# Substitutions in a nanobody directed at human CEMIP

The target is a segment of human CEMIP (UniProt Q8WUJ3): NDFAYIEVDGKKYPSSEDGIQVVVIDGNQGRVVSHTSFRNSILQGIPWQLFNYVATIPDNSIVLMASKGRYVSRGPWTRVLEKLGADRGLKLKEQMAFVGFKGSFRPIWVTLDTEDHKAKIFQVVPIPVVKKKKL

The starting nanobody, numbered sequentially along its chain, is: QVQLVESGGGLVQPGGSLRLSCAASGFTFSSYDMTWVRQAPGKGPEWIAYIYSGGDTMRDDSTKGRFTISRDNAKNTLYLQMTSLKPEDTALYYCARDFSEWGPFDYRGPGTQVTVSS

This is the structural model for those sequences.
Amino acid sequence: NDFAYIEVDGKKYPSSEDGIQVVVIDGNQGRVVSHTSFRNSILQGIPWQLFNYVATIPDNSIVLMASKGRYVSRGPWTRVLEKLGADRGLKLKEQMAFVGFKGSFRPIWVTLDTEDHKAKIFQVVPIPVVKKKKL
Amino acid sequence: QVQLVESGGGLVQPGGSLRLSCAASGFTFSSYDMTWVRQAPGKGPEWIAYIYSGGDTMRDDSTKGRFTISRDNAKNTLYLQMTSLKPEDTALYYCARDFSEWGPFDYRGPGTQVTVSS
């Protein structure tokens, strides 16, 4: 079975529905300030709910994303990854994990892993230590 | 101020072709990424294709290369070339722009109807 979760400093943030899950970490304090999921019906078409959500994330935030199950892996929503530092034009496979940043620069720790069977990232972020565990 | 106006739809037989156009005004077209989305009655919206301001494209695999998105920045116009049309392609087709910043939403036009039937 495909389990998906995001783990920050030992605390797990699971998802119960297919789609993507998002965890936002305040980059000044390293504290999780939001955990939200976007099911496939929201990701299809023009995902205004996701765009609006990301627009409200404060600058200097670490943004973690992970796929759950069969997610919508193509479409305009994937532009969010590029706006958070992912390489332009990447194609997502059946699973994805992402560590991104909302701000005026792209930190070297911004990372996207996308694979057909399992995607995971483990990373220590230099302003308050953040560990993101596997999908 | 911002306007997107779709055209080129109509009734077409299966296997036929259509080219949809989206005329843009009220913004710097060449600076924005653009997309085509369709919606059939009783179904949710389905994106078709996406084109970056620089010309690179993404497309939905379900169309299997039958639809090609393109743009002409000199004419402020977005296109969708559709070939090998099938009855399941019947839908309202509309274009939308992506914001260049973290704004609250995209803008979209009223759409053009494509009907594929014998």
């Amino acid at each position: 079975n495909d389990f998906a979760y995001i783990e920050v400093d030992g605390k797990k943030y699971p998802s119960s529905e297919d789609g993507i899950q998002v965890v936002v970490i305040d980059g000044n304090q390293g504290r999780v300030v939001s955990h939200t999921s976007f099911r496939n019906s929201i990701l299809q078409g023009i995902p205004w709910q996701l765009f609006n959500y990301v627009a409200t994330i404060p600058d200097n935030s670490i943004v973690l994303m992970a796929s759950k199950g069969r997610y919508v892996s193509r479409g305009p929503w994937t532009r969010v990854l590029e706006k958070l530092g992912a390489d332009r034009g990447l194609k997502l496979k059946e699973q994805m994990a992402f560590v991104g940043f909302k701000g005026s620069f792209r930190p070297i720790w911004v990372t996207l892993d996308t694979e057909d069977h399992k995607a995971k990232i483990f990373q220590v972020v230099p302003i308050p230590v953040v560990k993101k565990k596997k999908l | 101020q911002v306007q997107l106006v779709e055209s080129g739809g109509g009734l077409v037989q299966p296997g036929g072709s259509l080219r949809l156009s989206c005329a843009a005004s009220g913004f710097t077209f060449s600076s924005y990424d653009m997309t085509w989305v369709r919606q059939a009655p009783g179904k949710g919206p389905e994106w078709i294709a996406y084109i970056y301001s620089g010309g690179d494209t993404m497309r939905d695999d379900s169309t299997k290369g039958r639809f090609t998105i393109s743009r002409d920045n000199a004419k402020n116009t977005l296109y969708l070339q559709m070939t090998s049309l099938k009855p399941e392609d019947t839908a309202l087709y509309y274009c939308a722009r992506d914001f260049s910043e973290w704004g609250p939403f995209d803008y979209r036009g009223p759409g053009t109807q494509v009907t594929v039937s014998s």

All structures and outcomes described here are predictions, and none rests on a binding measurement.

Trial 1. The binder receives S31→D in CDR1, S53→D and G54→S in CDR2, and D98→G and G103→S in CDR3. The variant ranks far higher than the start and becomes the running best. The starting design cannot be placed reliably on the target, whereas this one can. Its S54, G98 and S103 only graze target R88, W48 and N52, respectively, and D31 and D53 make no lasting contact. Such light contacts do not explain the gain. Altered loop conformation may contribute, since glycines are both removed and added, but no single substitution can be credited.

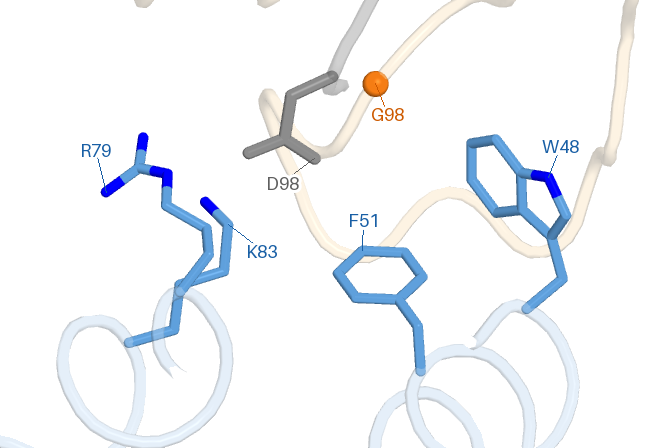
Binder D98→G with target W48, F51, R79 and K83, showing the old side chain in gray, the new one in orange and target residues in blue. In every panel, a dashed line is a polar contact in that particular model; a bond that most other predictions lack is treated as absent in the text.

Trial 2. With R59→E in CDR2 and Y107→H in CDR3, predicted binding is essentially unchanged, and neither is kept. Neither original residue engages the target steadily. E59 forms a backbone hydrogen bond to target R74, and H107 brushes target W48, but these additions bring no evident net benefit.

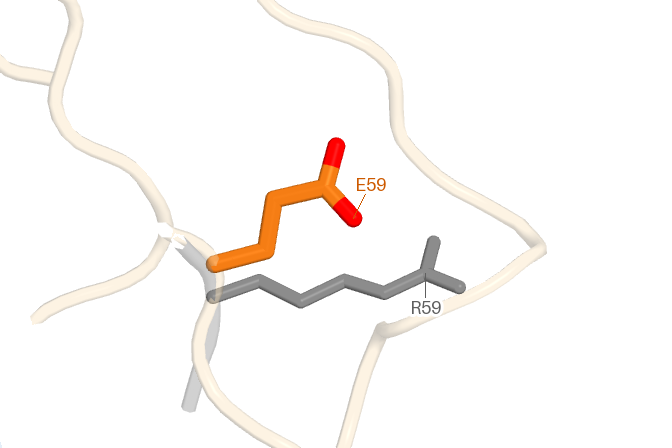
Binder R59→E, with no target residue near enough to draw.

Trial 3. Y32→H in CDR1 and F105→A in CDR3 leave the ranking about level, so the running best stands. Binder position 32 has no stable contact in either form. Position 105 lightly touches target W48 and N52 as either phenylalanine or alanine, which suggests that its ring contributes little in this design.

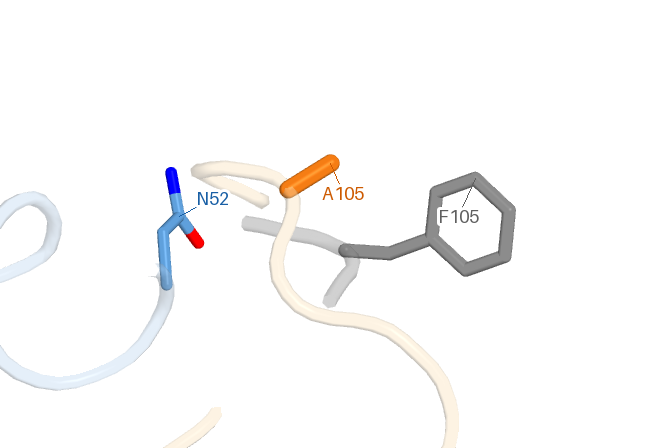
Binder F105→A with target N52.

Trial 4. The CDR3 substitution E101→M is computed to be roughly neutral and is not retained. The glutamate only skims target K83, whereas the methionine lies against target K83 and K102, plausibly along their hydrocarbon stems. Binder D33, W47 and Y50 also gain packing with target R79, I46 and F51, respectively. More contact does not by itself mean a higher rank.

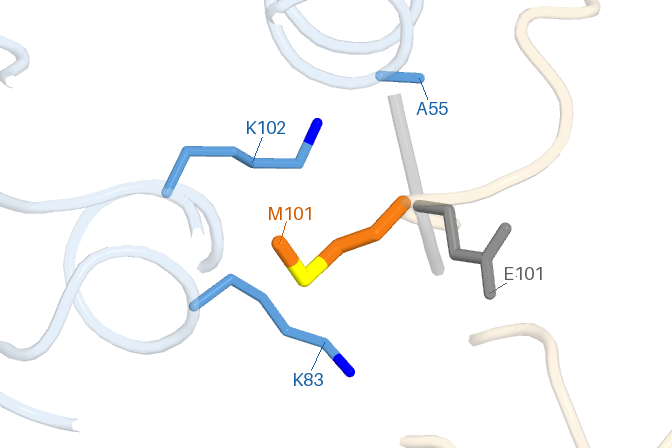
Binder E101→M with target A55, K83 and K102, the earlier binder superimposed on the new pose.

Trial 5. After S100→P in CDR3, the design is predicted to bind worse and is set aside. The serine has no persistent target contact, yet the proline variant has no reliable placement. Proline restricts the backbone and removes an amide hydrogen, so it may disturb the loop shape that presents neighboring residues.

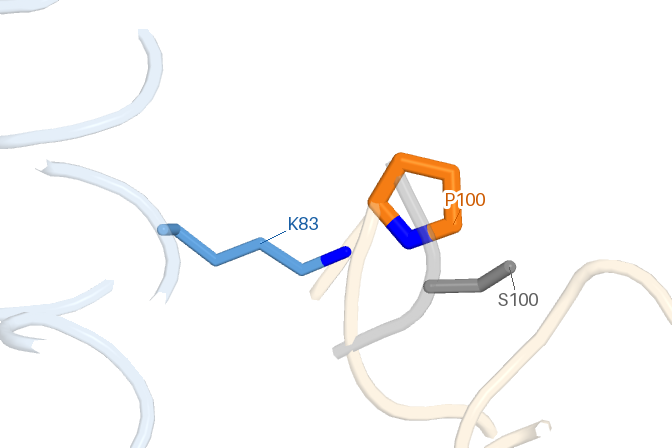
Binder S100→P with target K83.

Trial 6. T35→M in CDR1, D53→E in CDR2 and F99→W in CDR3 are made together. Predicted binding is improved, and all three enter the running best. Binder F99 rests against target F51, R79 and K83; the larger tryptophan keeps these partners and also reaches the nonpolar V54, A55 and V80. E53, a methylene longer than the unengaged aspartate, forms a salt bridge with target R79. Position 35 exchanges packing against target I46 for P47 and P76. Backbone hydrogen bonds also appear from binder R59 to target R74, and from binder R97 and F105 to target W48. Fuller hydrophobic coverage and the added charge pair are both plausible causes, but their effects are not separated.

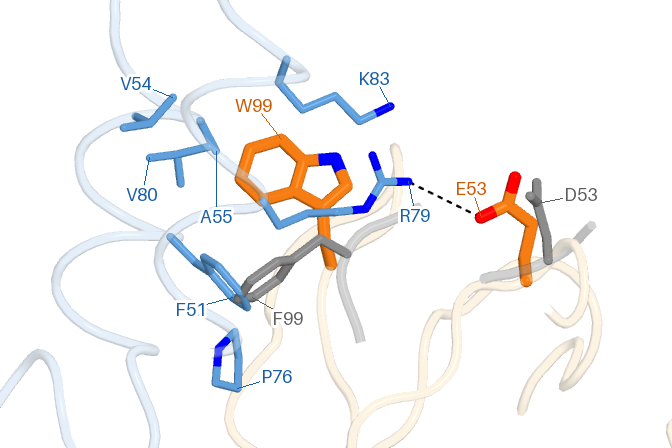
Binder F99→W and D53→E with target F51, V54, A55, P76, R79, V80 and K83.

Trial 7. Combining D33→Q in CDR1 with W99→K in CDR3 makes the design far less likely to bind, by the model, and both are discarded. In the running best, D33 forms a salt bridge with target R79, and W99 covers the patch around target F51 and V80. The variant has no dependable pose. It loses an acid and a large ring and adds a positive charge where target R79 and K83 would be neighbors, so either substitution could be responsible.

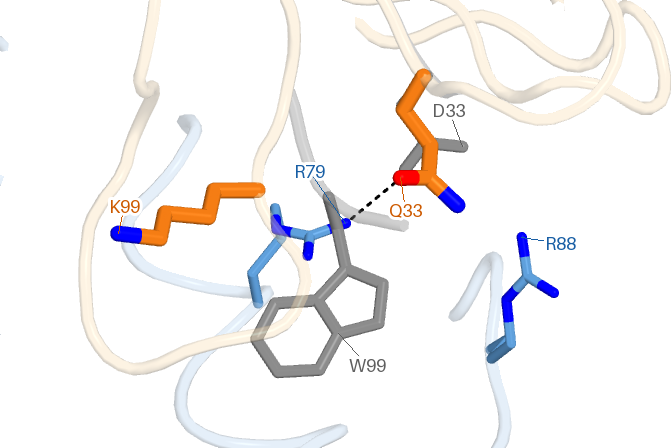
Binder W99→K and D33→Q with target R79 and R88, the earlier binder superimposed on the new pose.

Trial 8. Y32→H is joined by W102→K and P104→Y in CDR3. The design ranks about the same and is not adopted. None of these binder positions holds a steady contact before or after. Elsewhere, binder E53 loses its salt bridge to target R79, binder R59 its backbone hydrogen bond to target R74, and binder W99 its packing against target V54, all without a clear predicted cost.

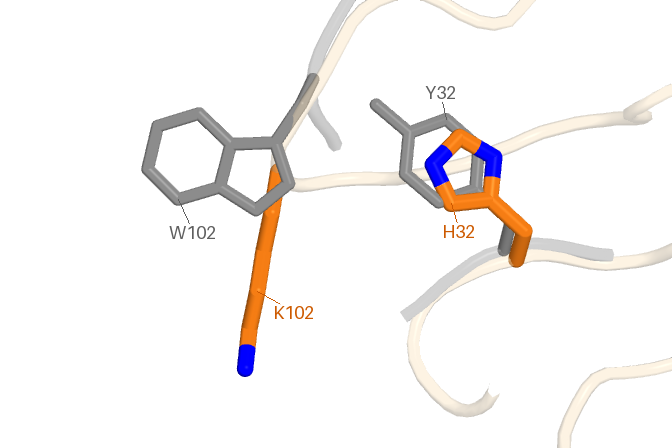
Binder Y32→H and W102→K, with no target residue within drawing range.

Trial 9. Y32→H, W102→K and P104→Y are applied again, now with M35→L. Predicted binding stays about level, and the running best is unchanged. Binder L35 keeps the methionine's contact with target P76 but meets I46 in place of P47. Binder Y104 makes a backbone hydrogen bond to target N52, and binder P45 settles against target G45. These gains may be offset by the loss of binder R59's bond to target R74 and of binder F105's bond and packing with target W48.

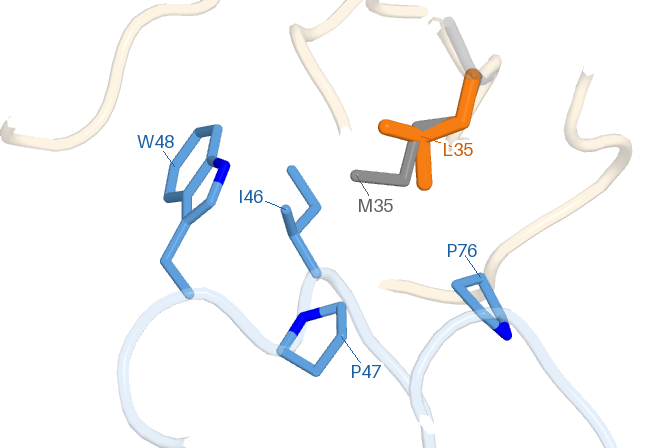
Binder M35→L with target I46, P47, W48 and P76.

Trial 10. M35→L, W102→K and P104→Y, with Y32 left in place, probably reduce predicted binding and are not carried forward. Binder L35 retains only target P76 of the methionine's partners, while binder Y104 just grazes target N52 and position 102 remains unengaged. Binder D61 gains a salt bridge with target K91. However, binder M58 loses its packing against target P76, and binder R97 and D106 lose their hydrogen bond and packing, respectively, with target W48. These losses may account for the probable decline.

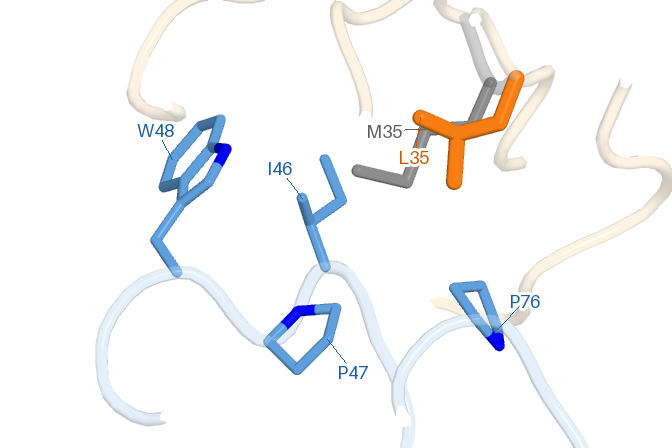
Binder M35→L beside target I46, P47, W48 and P76.

Trial 11. W102→K and P104→Y are combined with Y107→V. The design is predicted to bind better and becomes the running best. Unlike the proline, binder Y104 packs against target W48 and makes backbone hydrogen bonds to W48 and N52. Binder K102 newly brushes target N52 and A55, while V107 gives up the tyrosine's faint contact with W48. Binder A96 gains packing with target I46, although binder M35, D61 and R97 lose contacts with target P47, R74 and W48, respectively. Because the first two substitutions bring no gain in trials 8 to 10, the smaller residue at 107 may help CDR3 settle around W48. Valine is not tested alone, however.

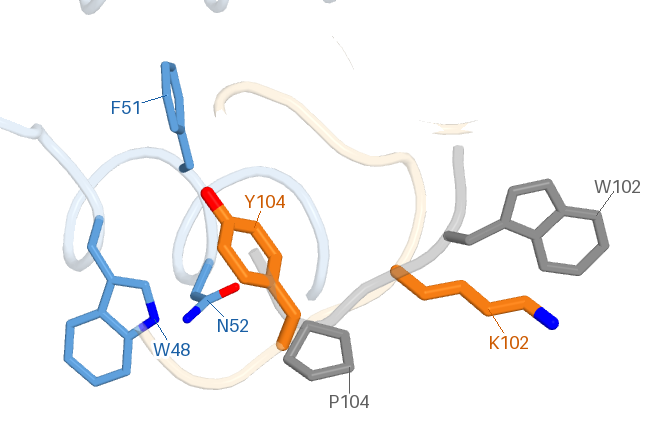
Binder P104→Y and W102→K with target W48, F51 and N52.

Trial 12. Y52→E in CDR2 is computed to be unfavorable, so the tyrosine stays. It lies against target R79, E82 and R88 and hydrogen bonds to E82. The glutamate still packs against R79 and forms salt bridges with both arginines, but brings its negative charge close to E82. Binder D56 loses its salt bridge to target R88, and binder W99 and A96 lose packing with target R79 and I46, respectively. New contacts from binder M35 to target P47 and from binder W47 to target Q44 do not make up the difference. A neutral, hydrogen-bonding ring appears to suit this patch of mixed charge better than an acid does.

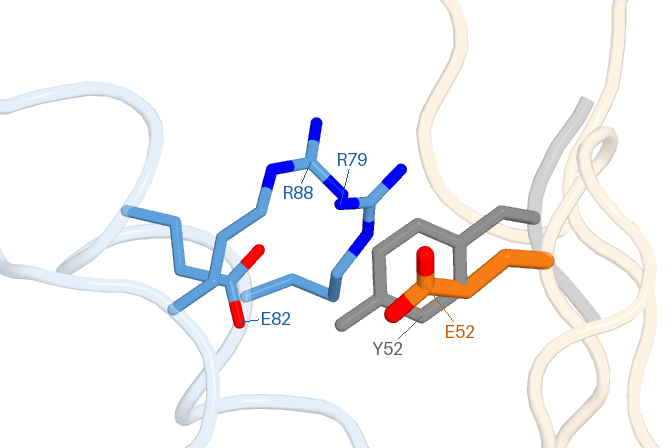
Binder Y52→E with target R79, E82 and R88.

Trial 13. With Y32→H, F105→H and the reversion V107→Y, the design ranks lower and is dropped. Binder position 32 remains unengaged, H105 loses the phenylalanine's light touch on target W48, and Y107 regains one. Binder Y104 loses its packing against W48 and its bond to target N52, and binder Y50 no longer packs against target R79. Binder R97 and R108 gain contacts with W48, and binder D61 pairs with target R74. The result fits the idea that a small residue at 107 helps seat Y104, although the histidines may also contribute.

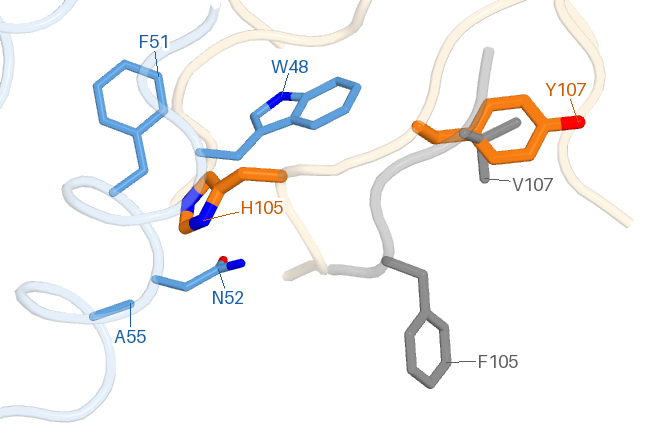
Binder F105→H and V107→Y with target W48, F51, N52 and A55, the earlier binder superimposed on the new pose.

Trial 14. W99→Y, made alone in CDR3, reduces predicted binding and is not kept. Both rings contact target F51, V54, A55, R79, V80 and K83, so the partners themselves do not explain the difference. Elsewhere, the salt bridges from binder E53 to target R79 and from binder E101 to target K83 disappear. Binder A96 shifts from target I46 to W48, and binder P45 and R97 gain contacts with target G45 and W48, respectively. The larger indole may fill this patch better and support a pose that preserves the charge pairs.

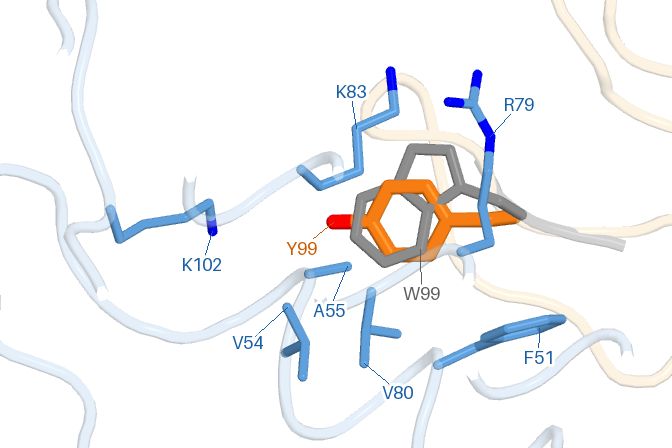
Binder W99→Y with target F51, V54, A55, R79, V80, K83 and K102.

The best design overall comes from trial 11 and carries the substitutions of trials 1, 6 and 11. It ranks far higher than the start, and its interface is predicted with moderate confidence.

Its sequence is: QVQLVESGGGLVQPGGSLRLSCAASGFTFSDYDMMWVRQAPGKGPEWIAYIYESGDTMRDDSTKGRFTISRDNAKNTLYLQMTSLKPEDTALYYCARGWSEKSYFDVRGPGTQVTVSS

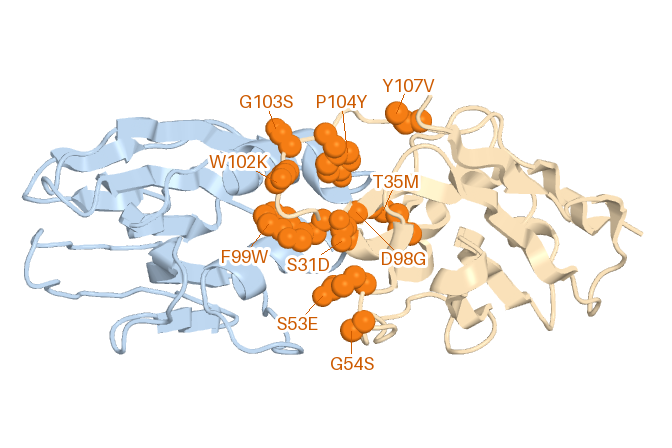
The whole final complex, with the target in pale blue, the binder in pale orange and side chains that differ from the start as orange spheres.

Against this target, the predictions favor a large aromatic residue at binder position 99, tryptophan over tyrosine, covering the helical surface around target F51, V54, A55 and V80. They favor tyrosine over glutamate at binder position 52, where target E82 sits among arginines. The best design also pairs acids with the target's basic residues: binder D33 and E53 with R79, D56 with R88, and E101 with K83, although methionine is tolerated at 101 in an earlier design.

Nonpolar and aromatic side chains supply much of the remaining modelled interface. Binder M35, V37 and A96 meet target I46, and binder W47, Y50 and M58 meet target P76, though most of these positions are not varied. At target W48 and N52, the favored arrangement is binder Y104 accompanied by K102 and V107. The predictions argue against proline at binder position 100, an acid next to target E82, and losing the acid at binder position 33 while placing lysine at 99.